Replacements in an antibody Fv against a Paracoccaceae secreted protein

The target is a secreted protein from Paracoccaceae, or possibly one domain of it: MWKAPIAAALAALLFSPAHAADWISEDGFVVHQTGPASFEVPWRGRSAVRDFWCAAGSYVRYELNLPGTTRVYRTSAVPRRSGQAMRFSLSPANAQPTGLAVIGSPKGLRAAHAVTFCDR

The starting Fv, with heavy chain (HC) and light chain (LC) each numbered sequentially: VH: EVKLQESGGGLVQPGGSLKLSCATSGFDISEYAMYWVRQTPEKRLEWVAYIYKNTNIQYYPDTVKGRFTISRDNAKNTLYLQMSRLKSEDTAMYYCARRGEYRLLAYWGQGTTVTVSS VL: DIVLTQSPSSLSASLGDTITITCHASQNIDDFLSWYQQKPGNIPKLLIYKASSLHTGVPSRFSGSGSGTGFTLTISSLQPEDIATYYCQQGFDRPLTFGGGTKLEIK

Computed backbone of the complex, before any changes:
């Protein structure tokens, strides 16, 4: 409950439940928290690279409640092989190419930019 | 070709209710976020509801939350806006619109007028 | 919510003029800004997306520029059919928001 102390909300981010609390995106993608600043999006069939970024951006914006300007980095290798999850971090360490045709080839994407890939 | 057509507007007293419809064709309504946007007499454009693709998650601004309900019937390719406890400030032309890439609203209906007056 | 402030709220210009309309965003929205034209009695129509990309069928005398917080719509060689109200809209973050509009008249 948001009336909980700010420390409780920060503790939820820093002291995350041990991988038991999956988040489900608006499109039904599962997001697994894998560390204090890392998470992954499992493959769910019929998934393009853009769909993983949609889920990742949505998680950062709407579950983590971080600003849309927060940079999100892909940490799993390009290309993604069929059946593989895509991994992400809020840290630029081990950042991989996005796997998207984005002009300027940025290191990561702002979360709000990633969310734009949710639309066709 | 993509088509959207609103209906159900009219004159209503404050506190009253109306249900707007948006008949669509040329696309699968379930695959897009769909919007109701209103244009006030002062010509300001304001979103008043949208419903997310596939999962039907709904979003509202505080000005209408609890009073307006967006829904859709995918089998009929029809979007709805149920409005209740209407206020004079709700007087506007109501458009339905389809959201696309970059959160663009490239397709709009012709609009239906709602007038809330004593 | 991201506030978009358009300037001017109205302007009057002569045929053949080049005019500019500005849109200021209350926070950095990268290039996720679009422009719409609404002619009198008509529905809004998309002109420009991603700050500078022309929508299909839009005359090349329309152009857009900007990124971050400052954006400009430019209409060169003003024509009678350009009489309209112009709106900017941001697609960076929910909820979608619109500028207050700029009414263009030909004198």
């Amino acid at each position: 409950m948001w009336k909980a102390p700010i420390a409780a909300a920060l503790a939820a981010l820093l002291f995350s439940p041990a991988h038991a609390a999956d988040w489900i995106s608006e499109d039904g993608f599962v997001v697994h928290q894998t560390g204090p600043a890392s998470f992954e999006v499992p493959w769910r069939g019929r998934s393009a690279v853009r769909d993983f970024w949609c889920a990742a951006g949505s998680y950062v914006r709407y579950e983590l409640n971080l600003p849309g300007t927060t940079r999100v980095y892909r940490t799993s290798a390009v290309p993604r092989r069929s059946g593989q999850a895509m991994r992400f971090s809020l840290s630029p360490a081990n950042a991989q190419p996005t796997g998207l045709a984005v002009i300027g080839s940025p290191k990561g994407l702002r979360a709000a930019h990633a969310v734009t890939f949710c639309d066709r | 070709e993509v088509k959207l057509q609103e209906s159900g507007g009219g004159l209503v007293q404050p506190g009253g209710s109306l249900k707007l419809s948006c008949a669509t064709s040329g696309f699968d309504i379930s695959e897009y976020a769909m919007y109701w946007v209103r244009q006030t007499p002062e010509k300001r454009l304001e979103w008043v509801a949208y419903i997310y693709k596939n999962t039907n998650i709904q979003y509202y601004p505080d000005t209408v939350k609890g009073r307006f309900t967006i829904s859709r019937d995918n089998a009929k390719n029809t979007l709805y806006l149920q409005m209740s406890r209407l206020k004079s400030e709700d007087t506007a032309m109501y458009y339905c619109a389809r959201r696309g890439e970059y959160r663009l609203l490239a397709y709009w209906g012709q609009g239906t007028t709602v007038t809330v007056s004593s | 919510d991201i506030v978009l402030t358009q300037s001017p709220s109205s302007l009057s210009a002569s045929l053949g003029d080049t005019i500019t309309i500005t849109c200021h965003a209350s926070q950095n929205i990268d290039d996720f800004l679009s422009w719409y034209q609404q002619k009198p009695g008509n529905i809004p129509k998309l002109l420009i997306y991603k700050a500078s990309s022309l929508h299909t069928g839009v005359p090349s005398r329309f152009s857009g520029s900007g990124s971050g917080t400052g954006f400009t719509l430019t209409i060169s060689s003003l024509q009678p059919e350009d009489i309209a109200t112009y709106y900017c809209q941001q697609g960076f973050d929910r909820p979608l928001t619109f500028g207050g509009g700029t009414k263009l008249e030909i004198k």

Every structure here, and every verdict on whether binding rises, falls or holds, comes from computation rather than measurement.

1. We begin with HC Y52R, and predicted affinity is far lower than for the starting design. HC Tyr52, in CDR-H2, lies against the target's Glu26 and Asp27 and hydrogen-bonds to Asp27. Arginine looks like a natural partner for two acids, but the mutant cannot be placed reliably on the target. Charge matching alone is apparently not enough here, and we keep the starting design.

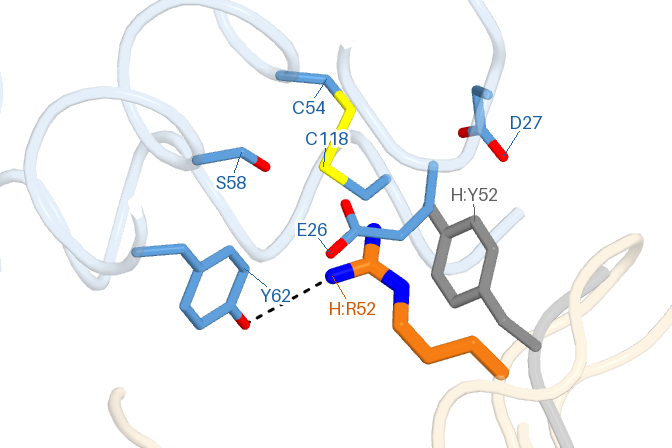
HC Y52R near target Glu26, Asp27 and Tyr62, with the old side chain gray, the new one orange and target residues blue. These views use one predicted model apiece and draw its polar contacts as dashes; some don't hold up in repeat predictions, and the text doesn't count them.

2. Next we combine HC Y32K and HC G100V, and computed binding goes down sharply. HC Tyr32, in CDR-H1, only brushes the target's Arg120, while HC Gly100, in CDR-H3, grazes Asp119 and Arg120. Lysine could repel that arginine and valine could crowd the loop, but with two replacements and no dependable model of the complex, we cannot assign the blame. Neither is kept.

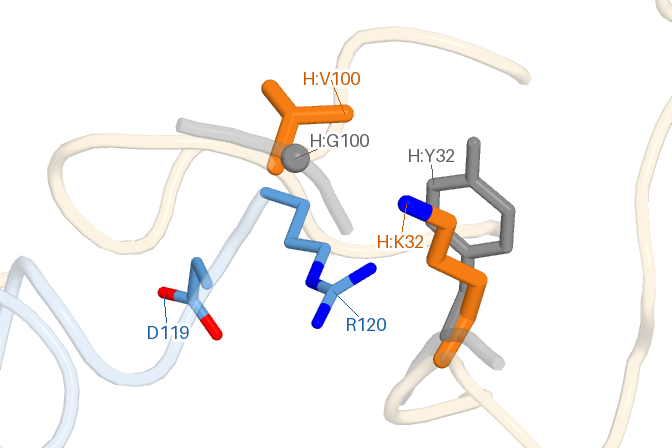
HC Y32K and HC G100V beside target Asp119 and Arg120.

3. This mutant carries HC E31D and LC D30Y, and its predicted affinity is much lower. Both original residues form salt bridges, HC Glu31 with the target's Arg120 and LC Asp30 with its Arg110. One replacement shortens an acid and the other removes a charge, so both bridges may be at risk. No convincing binding mode emerges, and the starting design stays.

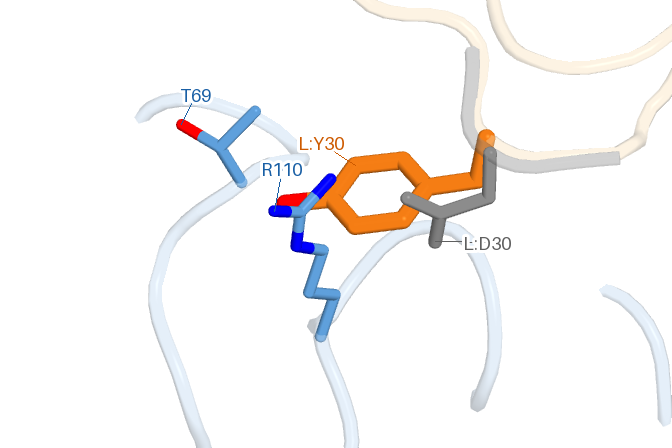
LC D30Y near target Thr69 and Arg110, with the mutant laid onto the earlier design's pose.

4. With HC Y32D alone, computed binding falls steeply. An aspartate might have turned the tyrosine's glancing contact with the target's Arg120 into a salt bridge, yet the mutant finds no reliable position. So slight a contact does not explain the loss. Since both mutants lacking this ring fare badly, it may help support CDR-H1, and we retain it.

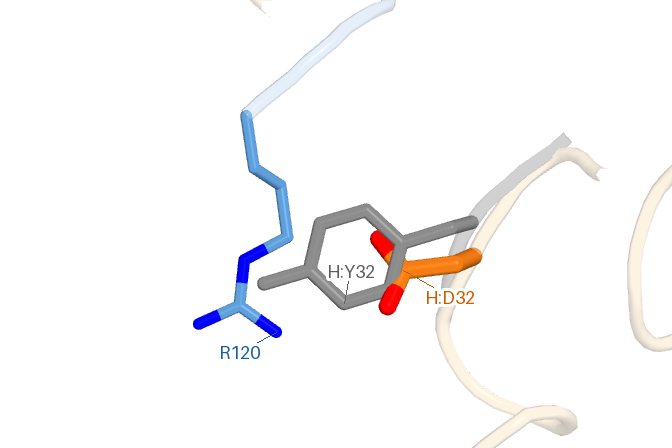
HC Y32D beside target Arg120, with the mutant laid onto the earlier design's pose.

5. Now HC Y52R comes with HC I57Y, and predicted affinity is again far lower. Both positions are in CDR-H2, where the original tyrosine and isoleucine rest against the target's Glu26. The modelled complex is too uncertain to show what the new side chains do. A tyrosine at HC 57 evidently does not rescue the arginine, and the pair is dropped.

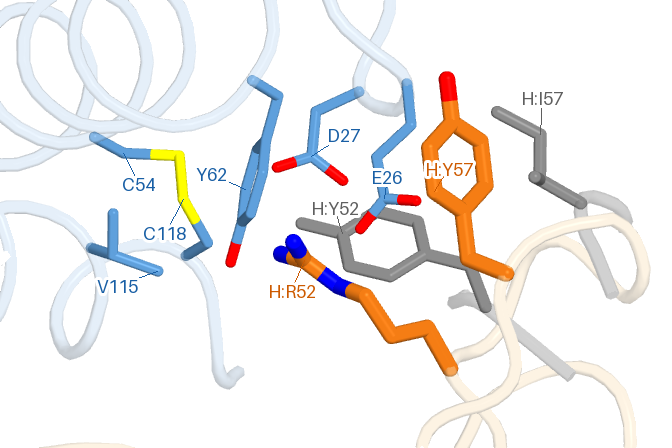
HC Y52R and HC I57Y, with target Glu26, Asp27 and Tyr62 among the residues drawn.

6. Pairing HC Y52R with LC F32L sends computed binding up by a large margin. HC Arg52 forms a salt bridge with the target's Glu26 and lies against its Tyr62. In CDR-L1, Phe32 touched the target's His113 and Thr116, whereas the smaller leucine touches only His113. HC Arg103 now reaches Thr116 and hydrogen-bonds to the backbone of Ala112. Around Glu26, HC Asn54 gains a backbone hydrogen bond, while HC Thr55, Ile57 and Tyr59 lose their contacts.

Compared with the first mutant, only the leucine differs, so it may let the Fv settle in a way that accommodates the arginine. We have not seen the leucine alone, however. Both replacements go forward in the best design so far.

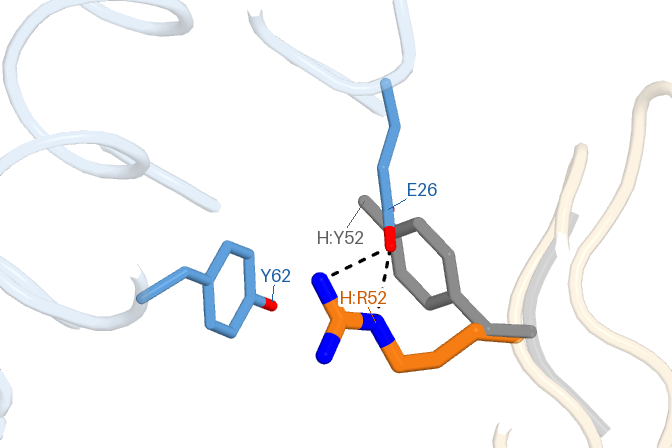
HC Y52R with target Glu26 and Tyr62, the old binder laid onto the new pose.

7. On this background we make LC F92Y and LC D93E, and predicted affinity is much lower. In CDR-L3, Phe92 nestles against the target's Arg110, Ala112 and His113, while Asp93 forms a salt bridge with Arg61 and touches Ala112. Adding a hydroxyl and a methylene seems conservative, yet the mutant has no trustworthy placement. The fit here may be too close for one or both additions, and we keep neither.

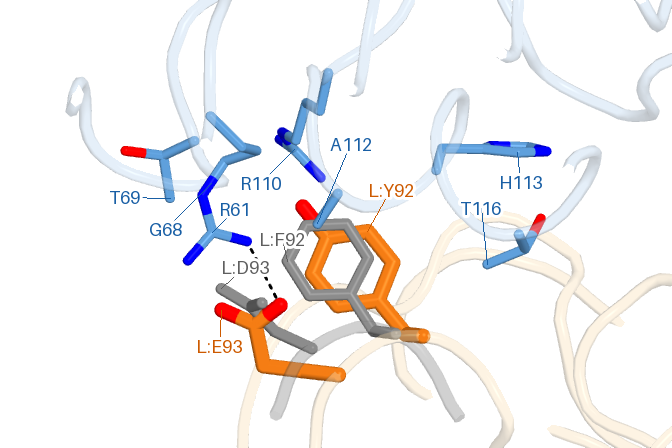
LC F92Y and LC D93E among target residues including Arg61, Arg110, Ala112 and His113.

8. For LC N28V, predicted affinity is higher. The asparagine, in CDR-L1, lay against the target's Arg110 and hydrogen-bonded to it through both side chain and backbone. Valine keeps only the packing, which suggests that those bonds are dispensable.

The heavy chain's contacts shift too. HC Ala33 meets the target's Asp119, and HC Tyr50 hydrogen-bonds to it. HC Arg52 leaves Tyr62 and gains a salt bridge with Asp27, while HC Lys53 loses its bonds to Asp27 and the Cys118 backbone. The gain may therefore reflect a resettling of the whole interface. Valine joins the best design so far.

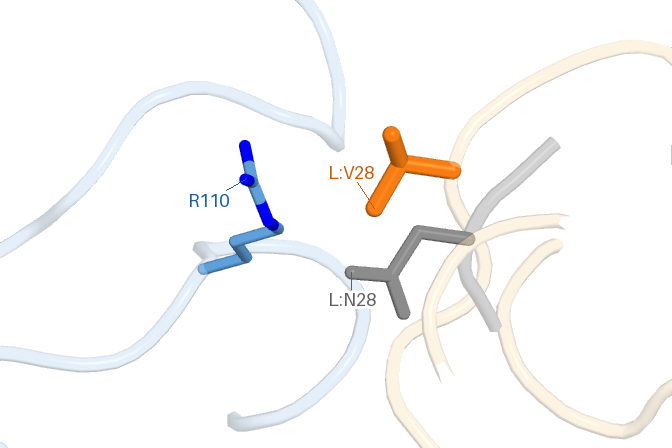
LC N28V beside target Arg110.

9. HC I57V leaves computed binding about where it was. The isoleucine is back against the target's Glu26 in the best design so far, and the shorter valine hardly reaches it. HC Tyr102 also loses contact with the target's Phe117. These contacts seem to contribute little, and with nothing gained, we stay with isoleucine.

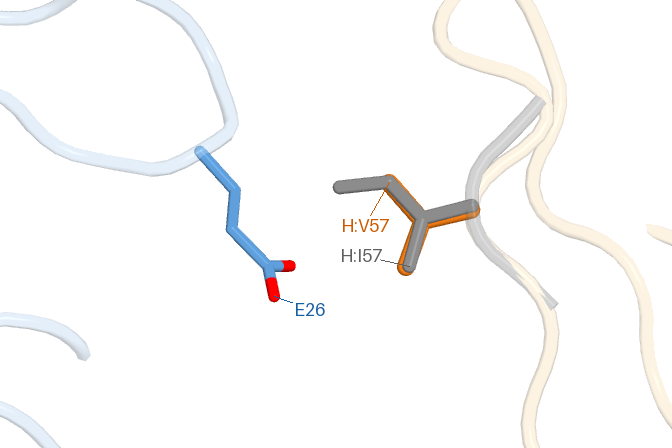
HC I57V beside target Glu26.

10. Take HC R52I together with LC G91K, and computed binding goes far down. By now HC Arg52 forms salt bridges with the target's Glu26, Asp27 and Asp119 and hydrogen-bonds to the Cys118 backbone, none of which an isoleucine side chain can do. In CDR-L3, lysine adds bulk and charge where Gly91 just skims the target's Thr116. Either change could explain why no credible complex appears, and both are discarded.

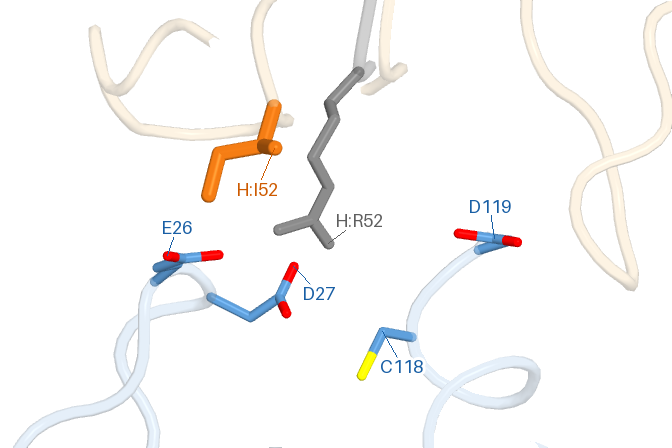
HC R52I with target Glu26, Asp27, Cys118 and Asp119.

11. With HC A33G and HC I57Y, predicted affinity is higher. Glycine gives up the contact that alanine made from CDR-H1 to the target's Asp119, and tyrosine lies against Glu26 as isoleucine did. HC Arg99 loses a hydrogen bond to the Asp119 backbone, and HC Tyr102 leaves Phe117. These contacts do not explain the gain. Glycine may make room, or the ring may cover Glu26 better, but we cannot separate the two. Both enter the best design so far.

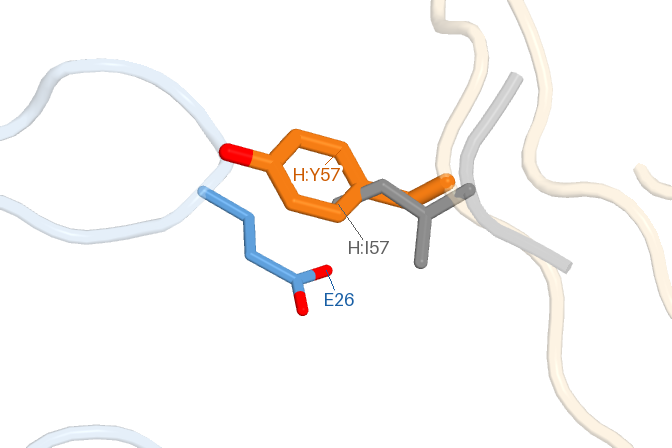
HC I57Y beside target Glu26.

12. We turn to CDR-H3 with HC R103F and HC L105M, and computed binding goes down. HC Arg103 rested against the target's Thr116, and phenylalanine touches both Thr116 and Val115. Neither leucine nor methionine at HC 105 makes a lasting target contact. HC Arg99 gains hydrogen bonds to the backbone of Cys118 and Asp119, but HC Arg52 loses its own to Cys118. The added contacts apparently do not compensate, and the pair is set aside.

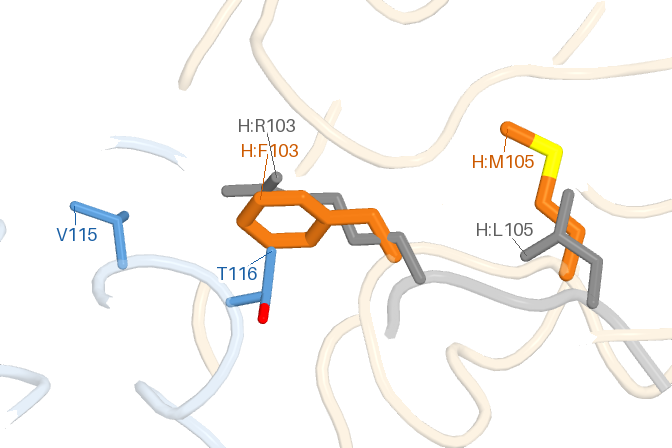
HC R103F and HC L105M, with target Val115 and Thr116.

13. Combining HC R103F with LC L96W gives a far lower predicted affinity. This time the phenylalanine does not hold on to the target's Thr116, and HC Arg52 no longer lies against Asp119. LC 96, in CDR-L3, has no steady contact with the target as either leucine or tryptophan, so any effect of the larger ring is probably indirect, perhaps through crowding of nearby loops. Neither replacement is kept.

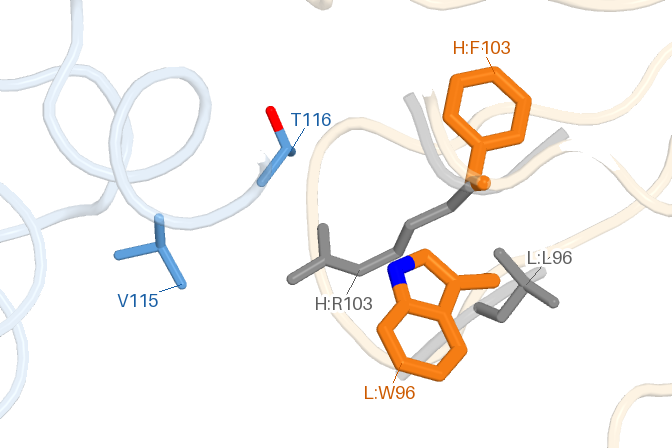
HC R103F and LC L96W, with target Val115 and Thr116.

14. With HC R103F alone, predicted affinity is lower. The ring touches the target's Thr116, as arginine did, and HC Tyr102 regains Phe117. Once more, HC Arg99 gains bonds to the Cys118 and Asp119 backbone while HC Arg52 loses its bond to Cys118. The flexible, charged arginine seems to suit this position better, and it stays. This mutant also suggests that phenylalanine could account for the loss in mutant 12, and that tryptophan deepens it in mutant 13.

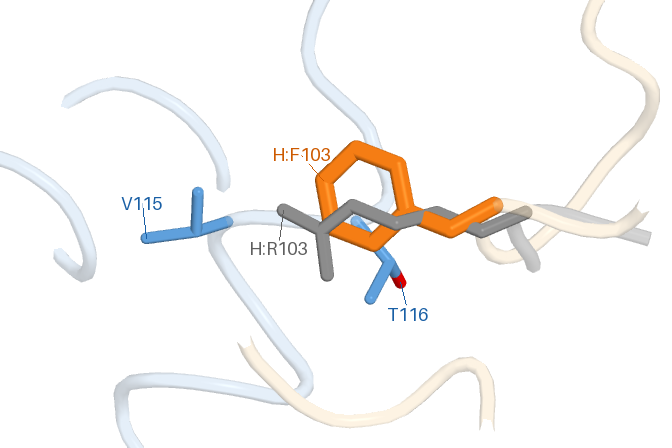
HC R103F beside target Val115 and Thr116.

The best design overall is mutant 11, carrying HC A33G, Y52R and I57Y with LC N28V and F32L. Its interface is confidently modelled, and its predicted affinity is far higher than that of the starting design.

Its sequence is: VH: EVKLQESGGGLVQPGGSLKLSCATSGFDISEYGMYWVRQTPEKRLEWVAYIRKNTNYQYYPDTVKGRFTISRDNAKNTLYLQMSRLKSEDTAMYYCARRGEYRLLAYWGQGTTVTVSS VL: DIVLTQSPSSLSASLGDTITITCHASQVIDDLLSWYQQKPGNIPKLLIYKASSLHTGVPSRFSGSGSGTGFTLTISSLQPEDIATYYCQQGFDRPLTFGGGTKLEIK

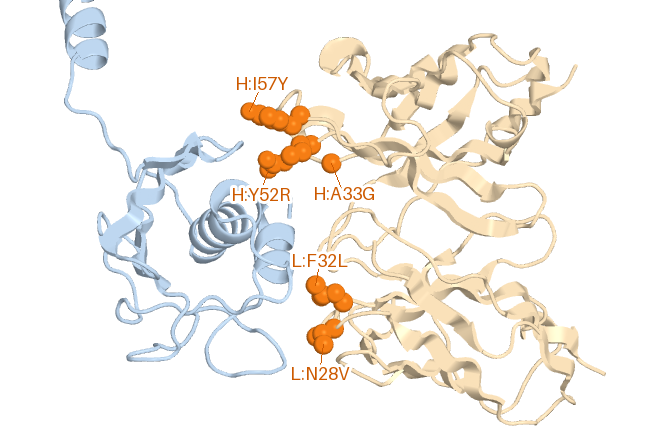
The whole final complex, with the target pale blue, the binder pale orange and the side chains that differ from the start as orange spheres.

So what does this target want? At its acidic patch of Glu26, Asp27 and Asp119, the predictions favor an arginine at HC 52 that bridges all three, provided it comes with leucine at LC 32. Tyrosines surround it, with HC Tyr50 hydrogen-bonding to Asp119, HC Tyr59 bonding to Glu26, and HC Tyr57, favored together with HC Gly33, lying against Glu26. HC Arg99 and Arg103 meet the target's helix at Thr116.

On the light chain, the predictions favor acids facing the target's arginines, Asp30 for Arg110 and Asp93 for Arg61. Beside them go nonpolar side chains, with Val28 against Arg110, Leu32 against His113 and Phe92 across the patch around Ala112.

The predictions argue against aspartate at HC 32 and phenylalanine at HC 103. With less certainty, since these changes came in pairs, they also discourage removing HC Arg52 or LC Asp30, enlarging LC 92, 93 or 96, and filling in the glycines at HC 100 and LC 91.